Designing a minibinder against an Actinomycetes helix-turn-helix domain-containing protein

Target sequence: MREQTPTLDEIRGWPATVSVVQAARALGISRATFYRLIAANQAPVRVIDFMTTKRVVTNSIIRLLEAE

Starting binder, 93 residues: SKKDISKLSKKELKELMIEAFNKGLSEALKLTDKSPEEVAEELSKQLKEAMKNGGKVKVKDPKLFKKLIKTMTDFFHKQGYEDFKLDFTIENQ

Predicted starting complex, target first:
Amino acid sequence: MREQTPTLDEIRGWPATVSVVQAARALGISRATFYRLIAANQAPVRVIDFMTTKRVVTNSIIRLLEAE
Amino acid sequence: SKKDISKLSKKELKELMIEAFNKGLSEALKLTDKSPEEVAEELSKQLKEAMKNGGKVKVKDPKLFKKLIKTMTDFFHKQGYEDFKLDFTIENQ
């Protein structure tokens, strides 16, 4: 069985940075949408560059999901 | 017994570097009150600068960067790549 949306508790156990794909799953948006937001400098989470890839800072996902 | 880093594919090396960086970031965060977002951005930029400029990098807080480098090095040594080195010259601002 494939997980669709991780729980906040699961995200708290993630590494310090995660892939764009993994972050998109947590945010409930498609990969394509997330990459478009990143390119427009409109991503709702902190994205860094590392070795020719994008990484998402896990704490920024947690902060976003907790902002209610 | 000793693993040869030169035999890793580009993809394999990138994956190990990501894991090493994640562990190093976690350890560096224990040494500061700065946010994970700020530290991640600073350390990734500093590492990129060091790798791009022949190992020379200007660092505002060398303590965090040194912890990152030590942790990444220890990670590769623990994986069996005992000749892995990040030989950087750190210049204070």

The site on this helix-turn-helix protein has a hydrophobic patch (Ile48, Phe50, Met51), a loop stretch (Pro15 to Thr17) and a polar, positively charged region (Arg46, Asn59, Ser60, Arg63). The binder's first helix lies against the patch and the loop, while its second helix meets the polar region and also reaches the patch.

All structures and outcomes here are computed predictions, not laboratory measurements. Each mutant changes the binder and is compared with the reference, the best design so far, beginning with the starting sequence.

1. What does Lys14Leu/Leu25Trp/Glu41Asp/Leu47Met do? The original binder residues touch target Thr53, Ala16, Arg46 and Phe50 respectively, Glu41 through a salt bridge. Prediction: The mutant ranks far worse. Leu14 moves to target Met51, Trp25 spreads over target Ala16, Thr17 and Val57, and the other two keep their partners. New contacts form elsewhere, but binder Asn22 leaves target Pro15 and binder Glu37 leaves target Val57. The bulky tryptophan may disturb the fit, though no single change can be blamed.

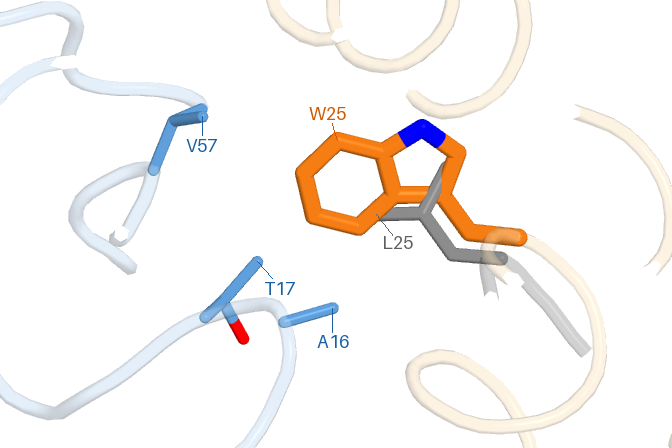
Leu25Trp beside target Ala16, Thr17 and Val57, with the old side chain gray, the new one orange and target residues blue. Dashes in these pictures mark polar contacts in a single prediction; a bond that most other predictions lack is treated as absent in the text.

2. How does Lys85Ser fare, in a binder loop with no stable contact to the target? Prediction: The predicted effect is negative. Serine makes no lasting contact either, so the interface does not explain the result.

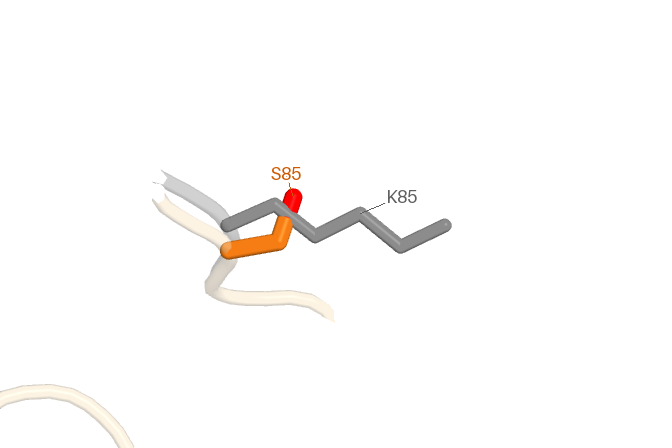
Lys85Ser, with no target residue near enough to draw.

3. What follows from Glu37Trp in the second helix? Binder Glu37 forms a salt bridge with target Arg63 and hydrogen bonds to target Asn59 and the Ser60 backbone. It also rests against target Val57 and Arg46, bonding to the latter through its own backbone. Prediction: This mutant is expected to be a much weaker binder. Tryptophan keeps only the packing against target Arg46 and Val57. Its large ring probably cannot replace a carboxylate that accepts hydrogen bonds and balances positive charge.

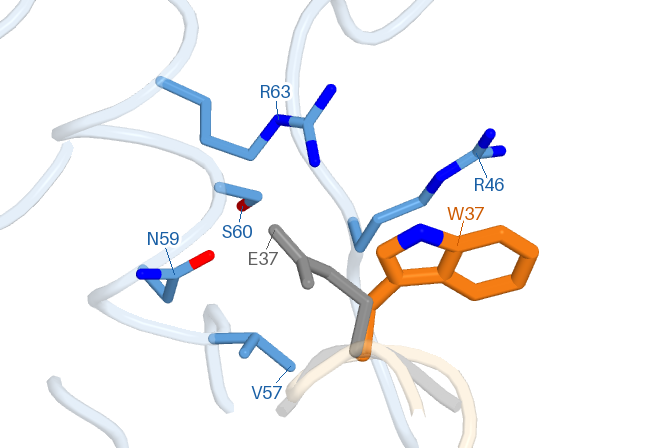
Glu37Trp among target Arg46, Val57, Asn59, Ser60 and Arg63.

4. Does Lys23Ile matter, at a first-helix position with no steady target partner? Prediction: The change is predicted to be beneficial, and it joins the reference. Isoleucine also stays clear of the target. An effect on the binder's own fold is possible, but the contacts give no reason.

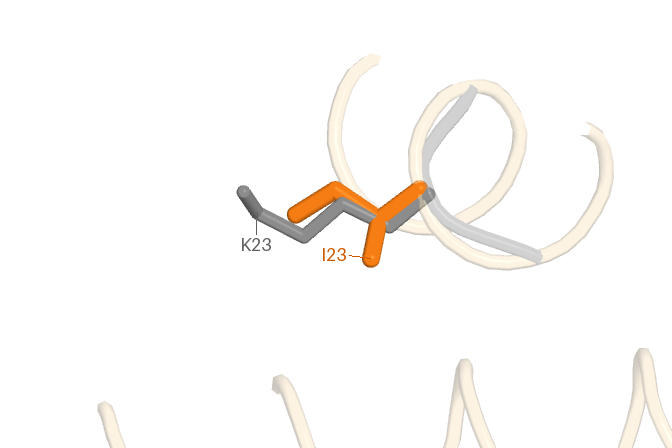
Lys23Ile, with no target residue within drawing range.

5. What happens with Leu25Phe, where the binder's leucine rests on Ala16 of the target loop? Prediction: It ranks worse. The ring adds target Thr17, and binder Ala40 meets target Ile48, but binder Glu37 loses its contact with target Val57 and its hydrogen bonds to Asn59 and Ser60. Extra bulk here may shift the binder enough to loosen that polar network.

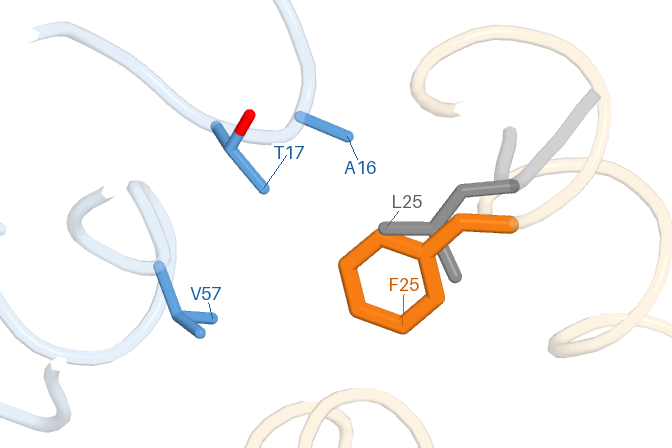
Leu25Phe near target Ala16, Thr17 and Val57.

6. How does Ile18Met compare, given that this first-helix isoleucine lies against target Phe50 and Arg55? Prediction: The mutant is expected to be a weaker binder. Methionine keeps both partners and reaches target Thr53, to which binder Lys14 now hydrogen bonds. Despite these additions, compact, branched isoleucine may fit the surface better than a flexible chain.

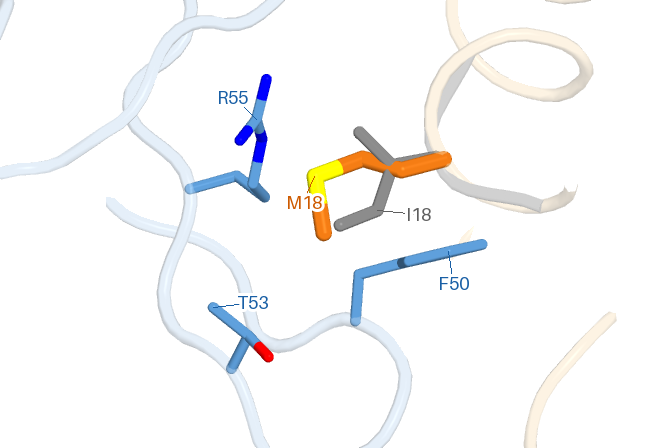
Ile18Met with target Phe50, Thr53 and Arg55.

7. What is the effect of Asp83Gly, at a binder loop residue that has no persistent target contact? Prediction: The predicted effect is positive, so the reference now carries Gly83 along with Ile23. No target contact appears. Glycine allows backbone angles that other residues disfavor and might relax the loop, but that is conjecture.

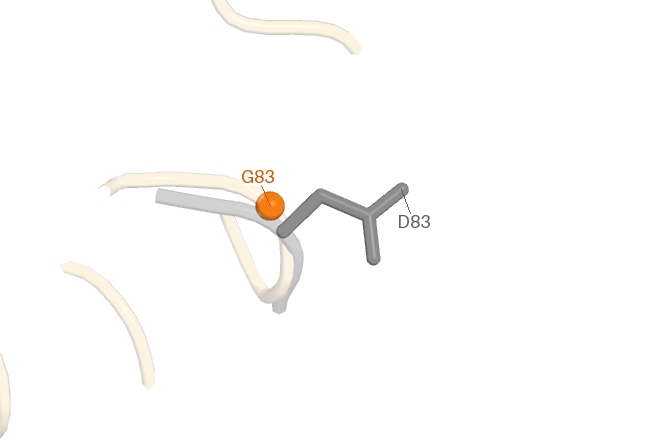
Asp83Gly, with no target residue close enough to show.

8. What does Glu37Arg do, reversing the charge of the binder residue that pairs with target Arg63 and hydrogen bonds to target Arg46, Asn59 and Ser60? Prediction: It is predicted to be strongly deleterious. Arginine still touches target Arg46 and Ser60, but the salt bridge and hydrogen bonds disappear. Its positive charge sits close to target Arg46 and Arg63, making repulsion a likely added cost.

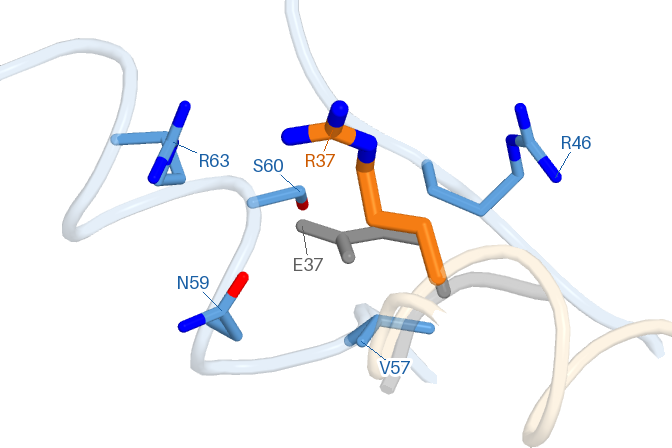
Glu37Arg among target Arg46, Val57, Asn59, Ser60 and Arg63.

9. And Glu37Gln, which puts a neutral side chain of similar shape into that same network? Prediction: This mutant ranks worse. Glutamine retains the backbone hydrogen bond to target Arg46 and packing with Arg46 and Ser60, but loses the other interactions, including the salt bridge. The penalty is smaller than for tryptophan or arginine, suggesting that shape and negative charge both count.

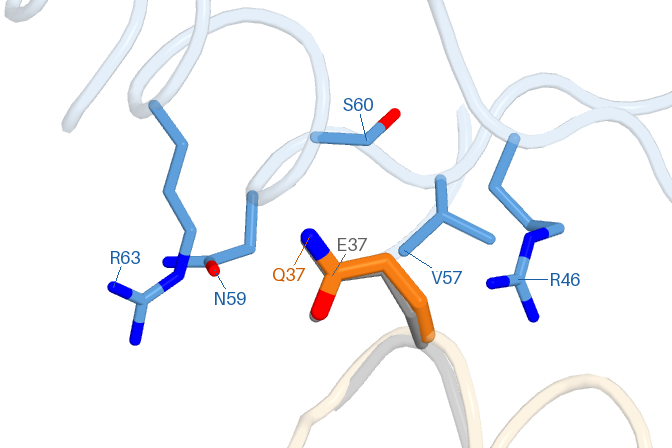
Glu37Gln with target Arg46, Val57, Asn59, Ser60 and Arg63.

10. How does Asn22Ile turn out? This first-helix asparagine touches target Pro15 and Thr17, hydrogen bonding to both the backbone and side chain of the threonine. Prediction: A much weaker binder is expected. Isoleucine keeps only the contact with target Pro15. A hydrocarbon side chain cannot form the amide's hydrogen bonds, which probably hold the helix to the target loop.

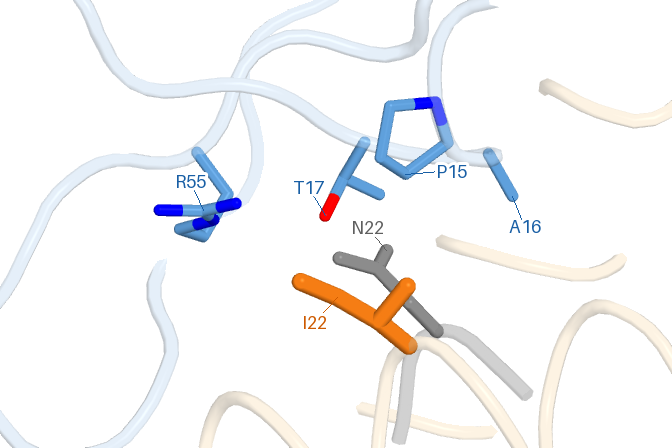
Asn22Ile beside target Pro15, Ala16, Thr17 and Arg55.

11. What about Ile18Tyr, placing a ring where the binder's isoleucine meets target Phe50 and Arg55? Prediction: The change is predicted to be deleterious. Tyrosine keeps these neighbors and hydrogen bonds to target Thr53, while binder Lys14 loses its contact with target Met51. As with methionine, a longer reach seems not to make up for isoleucine's fit.

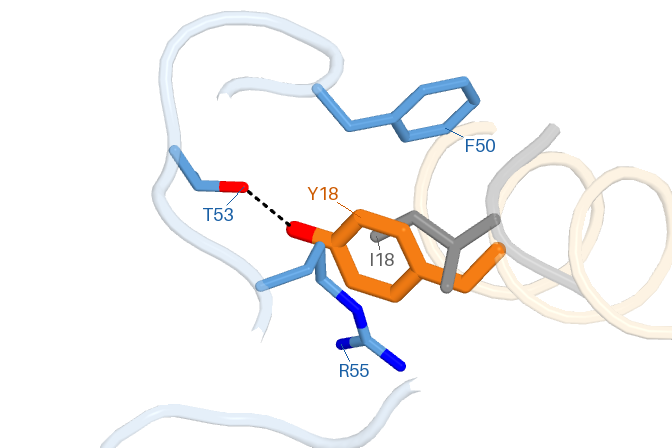
Ile18Tyr with target Phe50, Thr53 and Arg55.

12. What comes of Phe21Tyr/Leu25Phe/Glu38Ile/Glu41Gln? Binder Phe21 lies on target Ile48 and Phe50, and binder Leu25 on target Ala16. Binder Glu38 grazes target Arg46, with which Glu41 forms a salt bridge. Prediction: The combination ranks far worse. Tyr21 keeps its partners, Phe25 adds target Thr17 and Val57, Ile38 has no steady contact, and Gln41 trades the salt bridge for a hydrogen bond. Among other shifts, binder Glu37 loses target Val57 and its bond to Asn59, as with Leu25Phe alone. Removing two acids near an arginine may also contribute, but the effects cannot be separated.

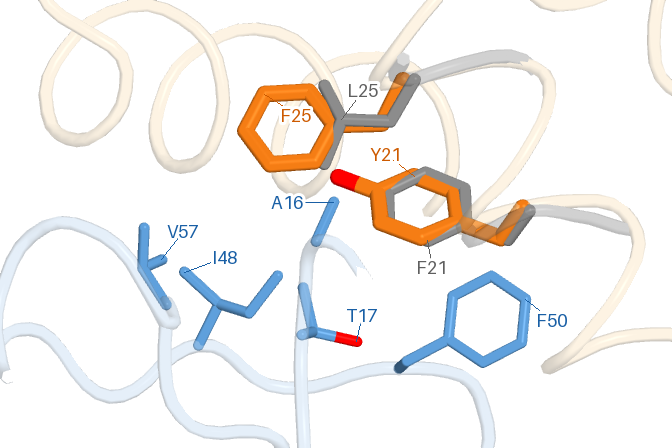
Phe21Tyr/Leu25Phe against target Ala16, Thr17, Ile48, Phe50 and Val57.

13. How does Phe21Met fare, replacing the binder ring that covers target Ile48 and Phe50? Prediction: It is predicted to be neutral, and the reference keeps phenylalanine. Methionine stays on target Phe50 and exchanges Ile48 for Thr17. A sizeable hydrophobic side chain apparently serves here without being aromatic.

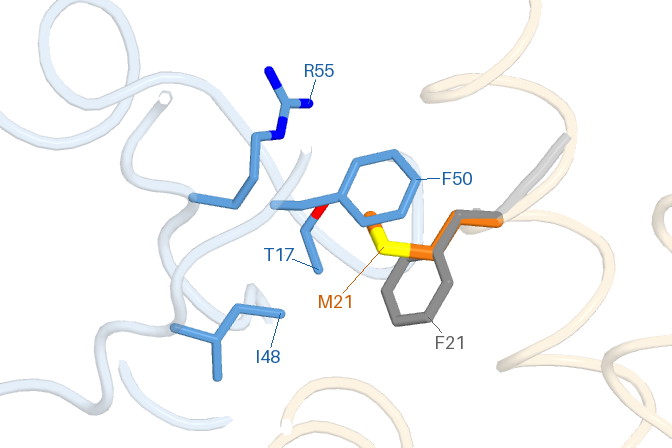
Phe21Met near target Thr17, Ile48, Phe50 and Arg55.

14. What does Lys14Ala do, when the reference's lysine leans on target Met51? Prediction: The mutant ranks about the same and is not kept. Alanine only brushes target Met51, which suggests that the lysine's packing contributes little.

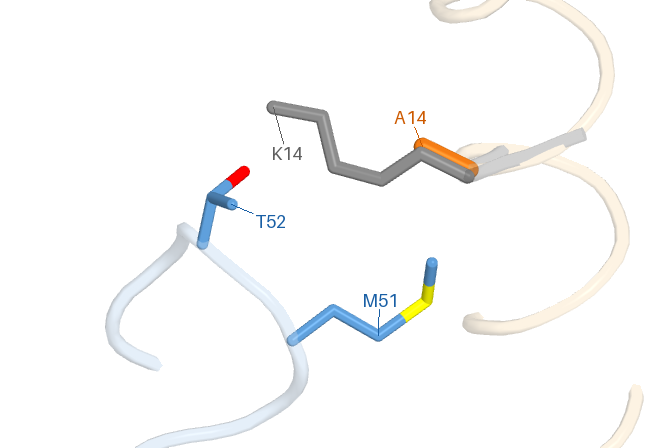
Lys14Ala beside target Met51 and Thr52.

15. What happens with Phe21Ser, which puts a small polar group in place of the binder ring on target Ile48 and Phe50? Prediction: The predicted effect is strongly negative. Serine touches only target Phe50, and the binder adopts a different pose. Since methionine is tolerated, hydrophobic bulk here probably helps seat the helix.

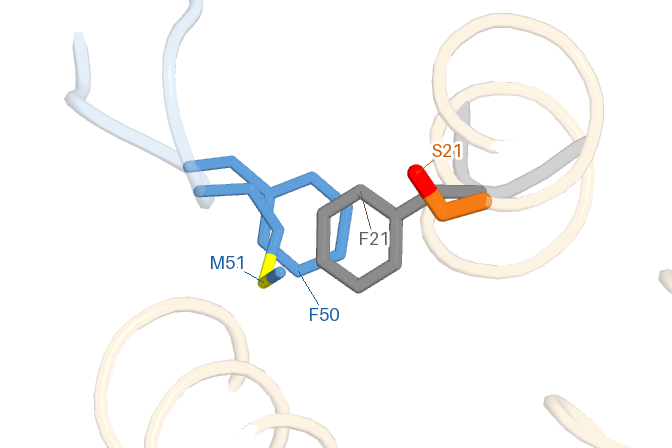
Phe21Ser near target Phe50 and Met51, with the old binder laid onto the new pose.

16. And Lys14Gly, removing altogether the binder side chain that meets target Met51? Prediction: The predicted effect is neutral, so lysine stays. Glycine makes no steady target contact, further evidence that this packing is dispensable.

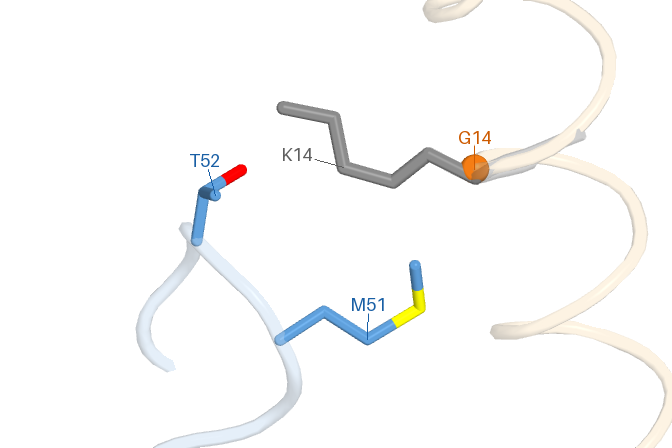
Lys14Gly beside target Met51 and Thr52.

17. How does Glu41Tyr compare, where the second-helix glutamate forms a salt bridge with target Arg46? Prediction: It ranks about level with the reference and is not carried forward. Tyrosine lies against target Arg46 instead. Aromatic rings often pair well with arginine, so this contact may offset the lost salt bridge.

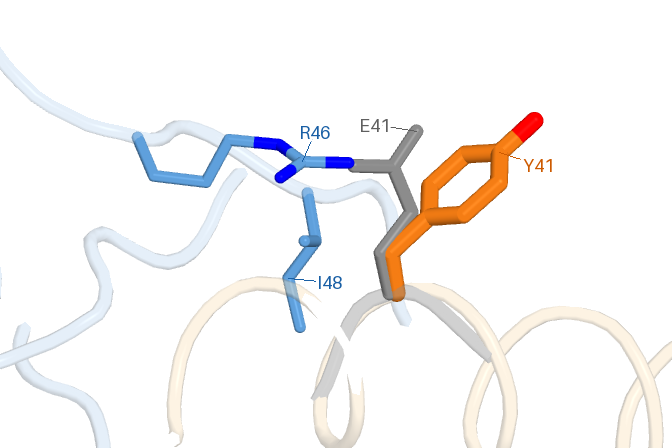
Glu41Tyr with target Arg46 and Ile48.

18. What results from Lys14Gln/Ser26Thr/Glu38Asp/Lys63Glu? Binder Lys14 rests on target Met51, binder Ser26 and Glu38 skim target Ala16 and Arg46 respectively, and Lys63 in the binder's third helix has no stable target contact. Prediction: The mutant is expected to be a stronger binder and becomes the reference. Gln14 keeps target Met51 and hydrogen bonds to Thr52, Asp38 forms a salt bridge with target Arg46, and binder Glu41 gains target Ile48. Thr26 and Glu63 add no contacts. The new polar interactions plausibly help, but none of these changes is tested alone.

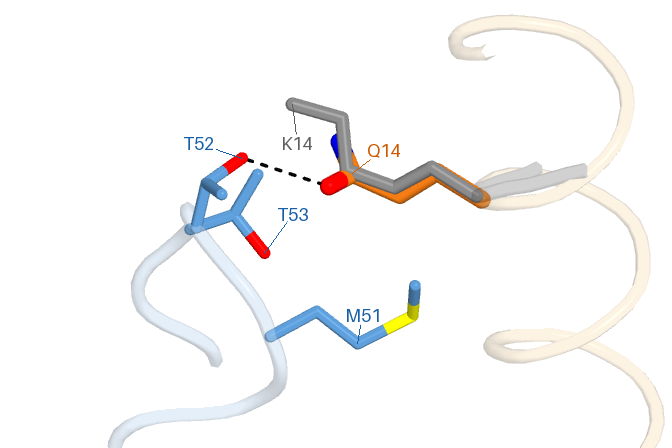
Lys14Gln near target Met51, Thr52 and Thr53.

The best design overall carries Lys14Gln/Lys23Ile/Ser26Thr/Glu38Asp/Lys63Glu/Asp83Gly. It ranks far better than the start, and its interface is predicted with confidence.

Final sequence: SKKDISKLSKKELQELMIEAFNIGLTEALKLTDKSPEDVAEELSKQLKEAMKNGGKVKVKDPELFKKLIKTMTDFFHKQGYEGFKLDFTIENQ

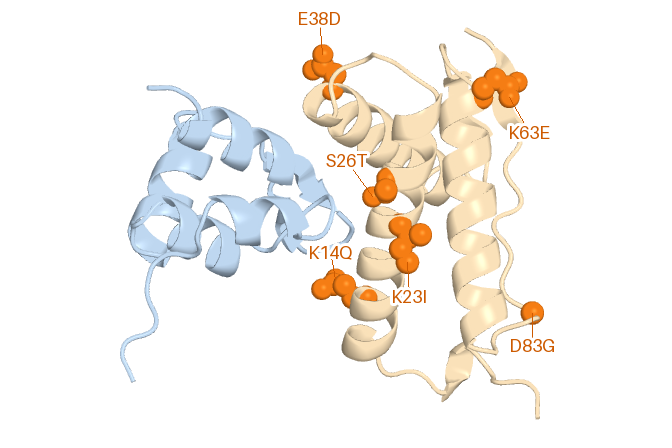
The final complex, with the target pale blue, the binder pale orange and side chains that differ from the start as orange spheres.

Against this target, the predictions favor two polar anchors on the binder: glutamate at 37, facing target Asn59, Ser60 and Arg63, and asparagine at 22, hydrogen bonded to target Thr17. They also favor hydrophobic cover for target Phe50, with isoleucine at binder position 18 and phenylalanine or methionine at 21. Binder Met17 and Leu47 complete that cover, though neither is changed on its own.

The edges allow more freedom. Binder position 14 tolerates small residues, and 41 accepts glutamate or tyrosine beside target Arg46. Binder Gln14 and Asp38 are favored as part of a group, while Ile23 and Gly83 help without steady target contact.

The predictions argue against replacing the acid at binder position 37, making 22 hydrophobic, shrinking 21 to serine, or putting longer or bulkier side chains at 18 and 25. At those last two positions, mutants touch more of the target yet rank worse, so judge each new contact by what happens to the rest of the interface.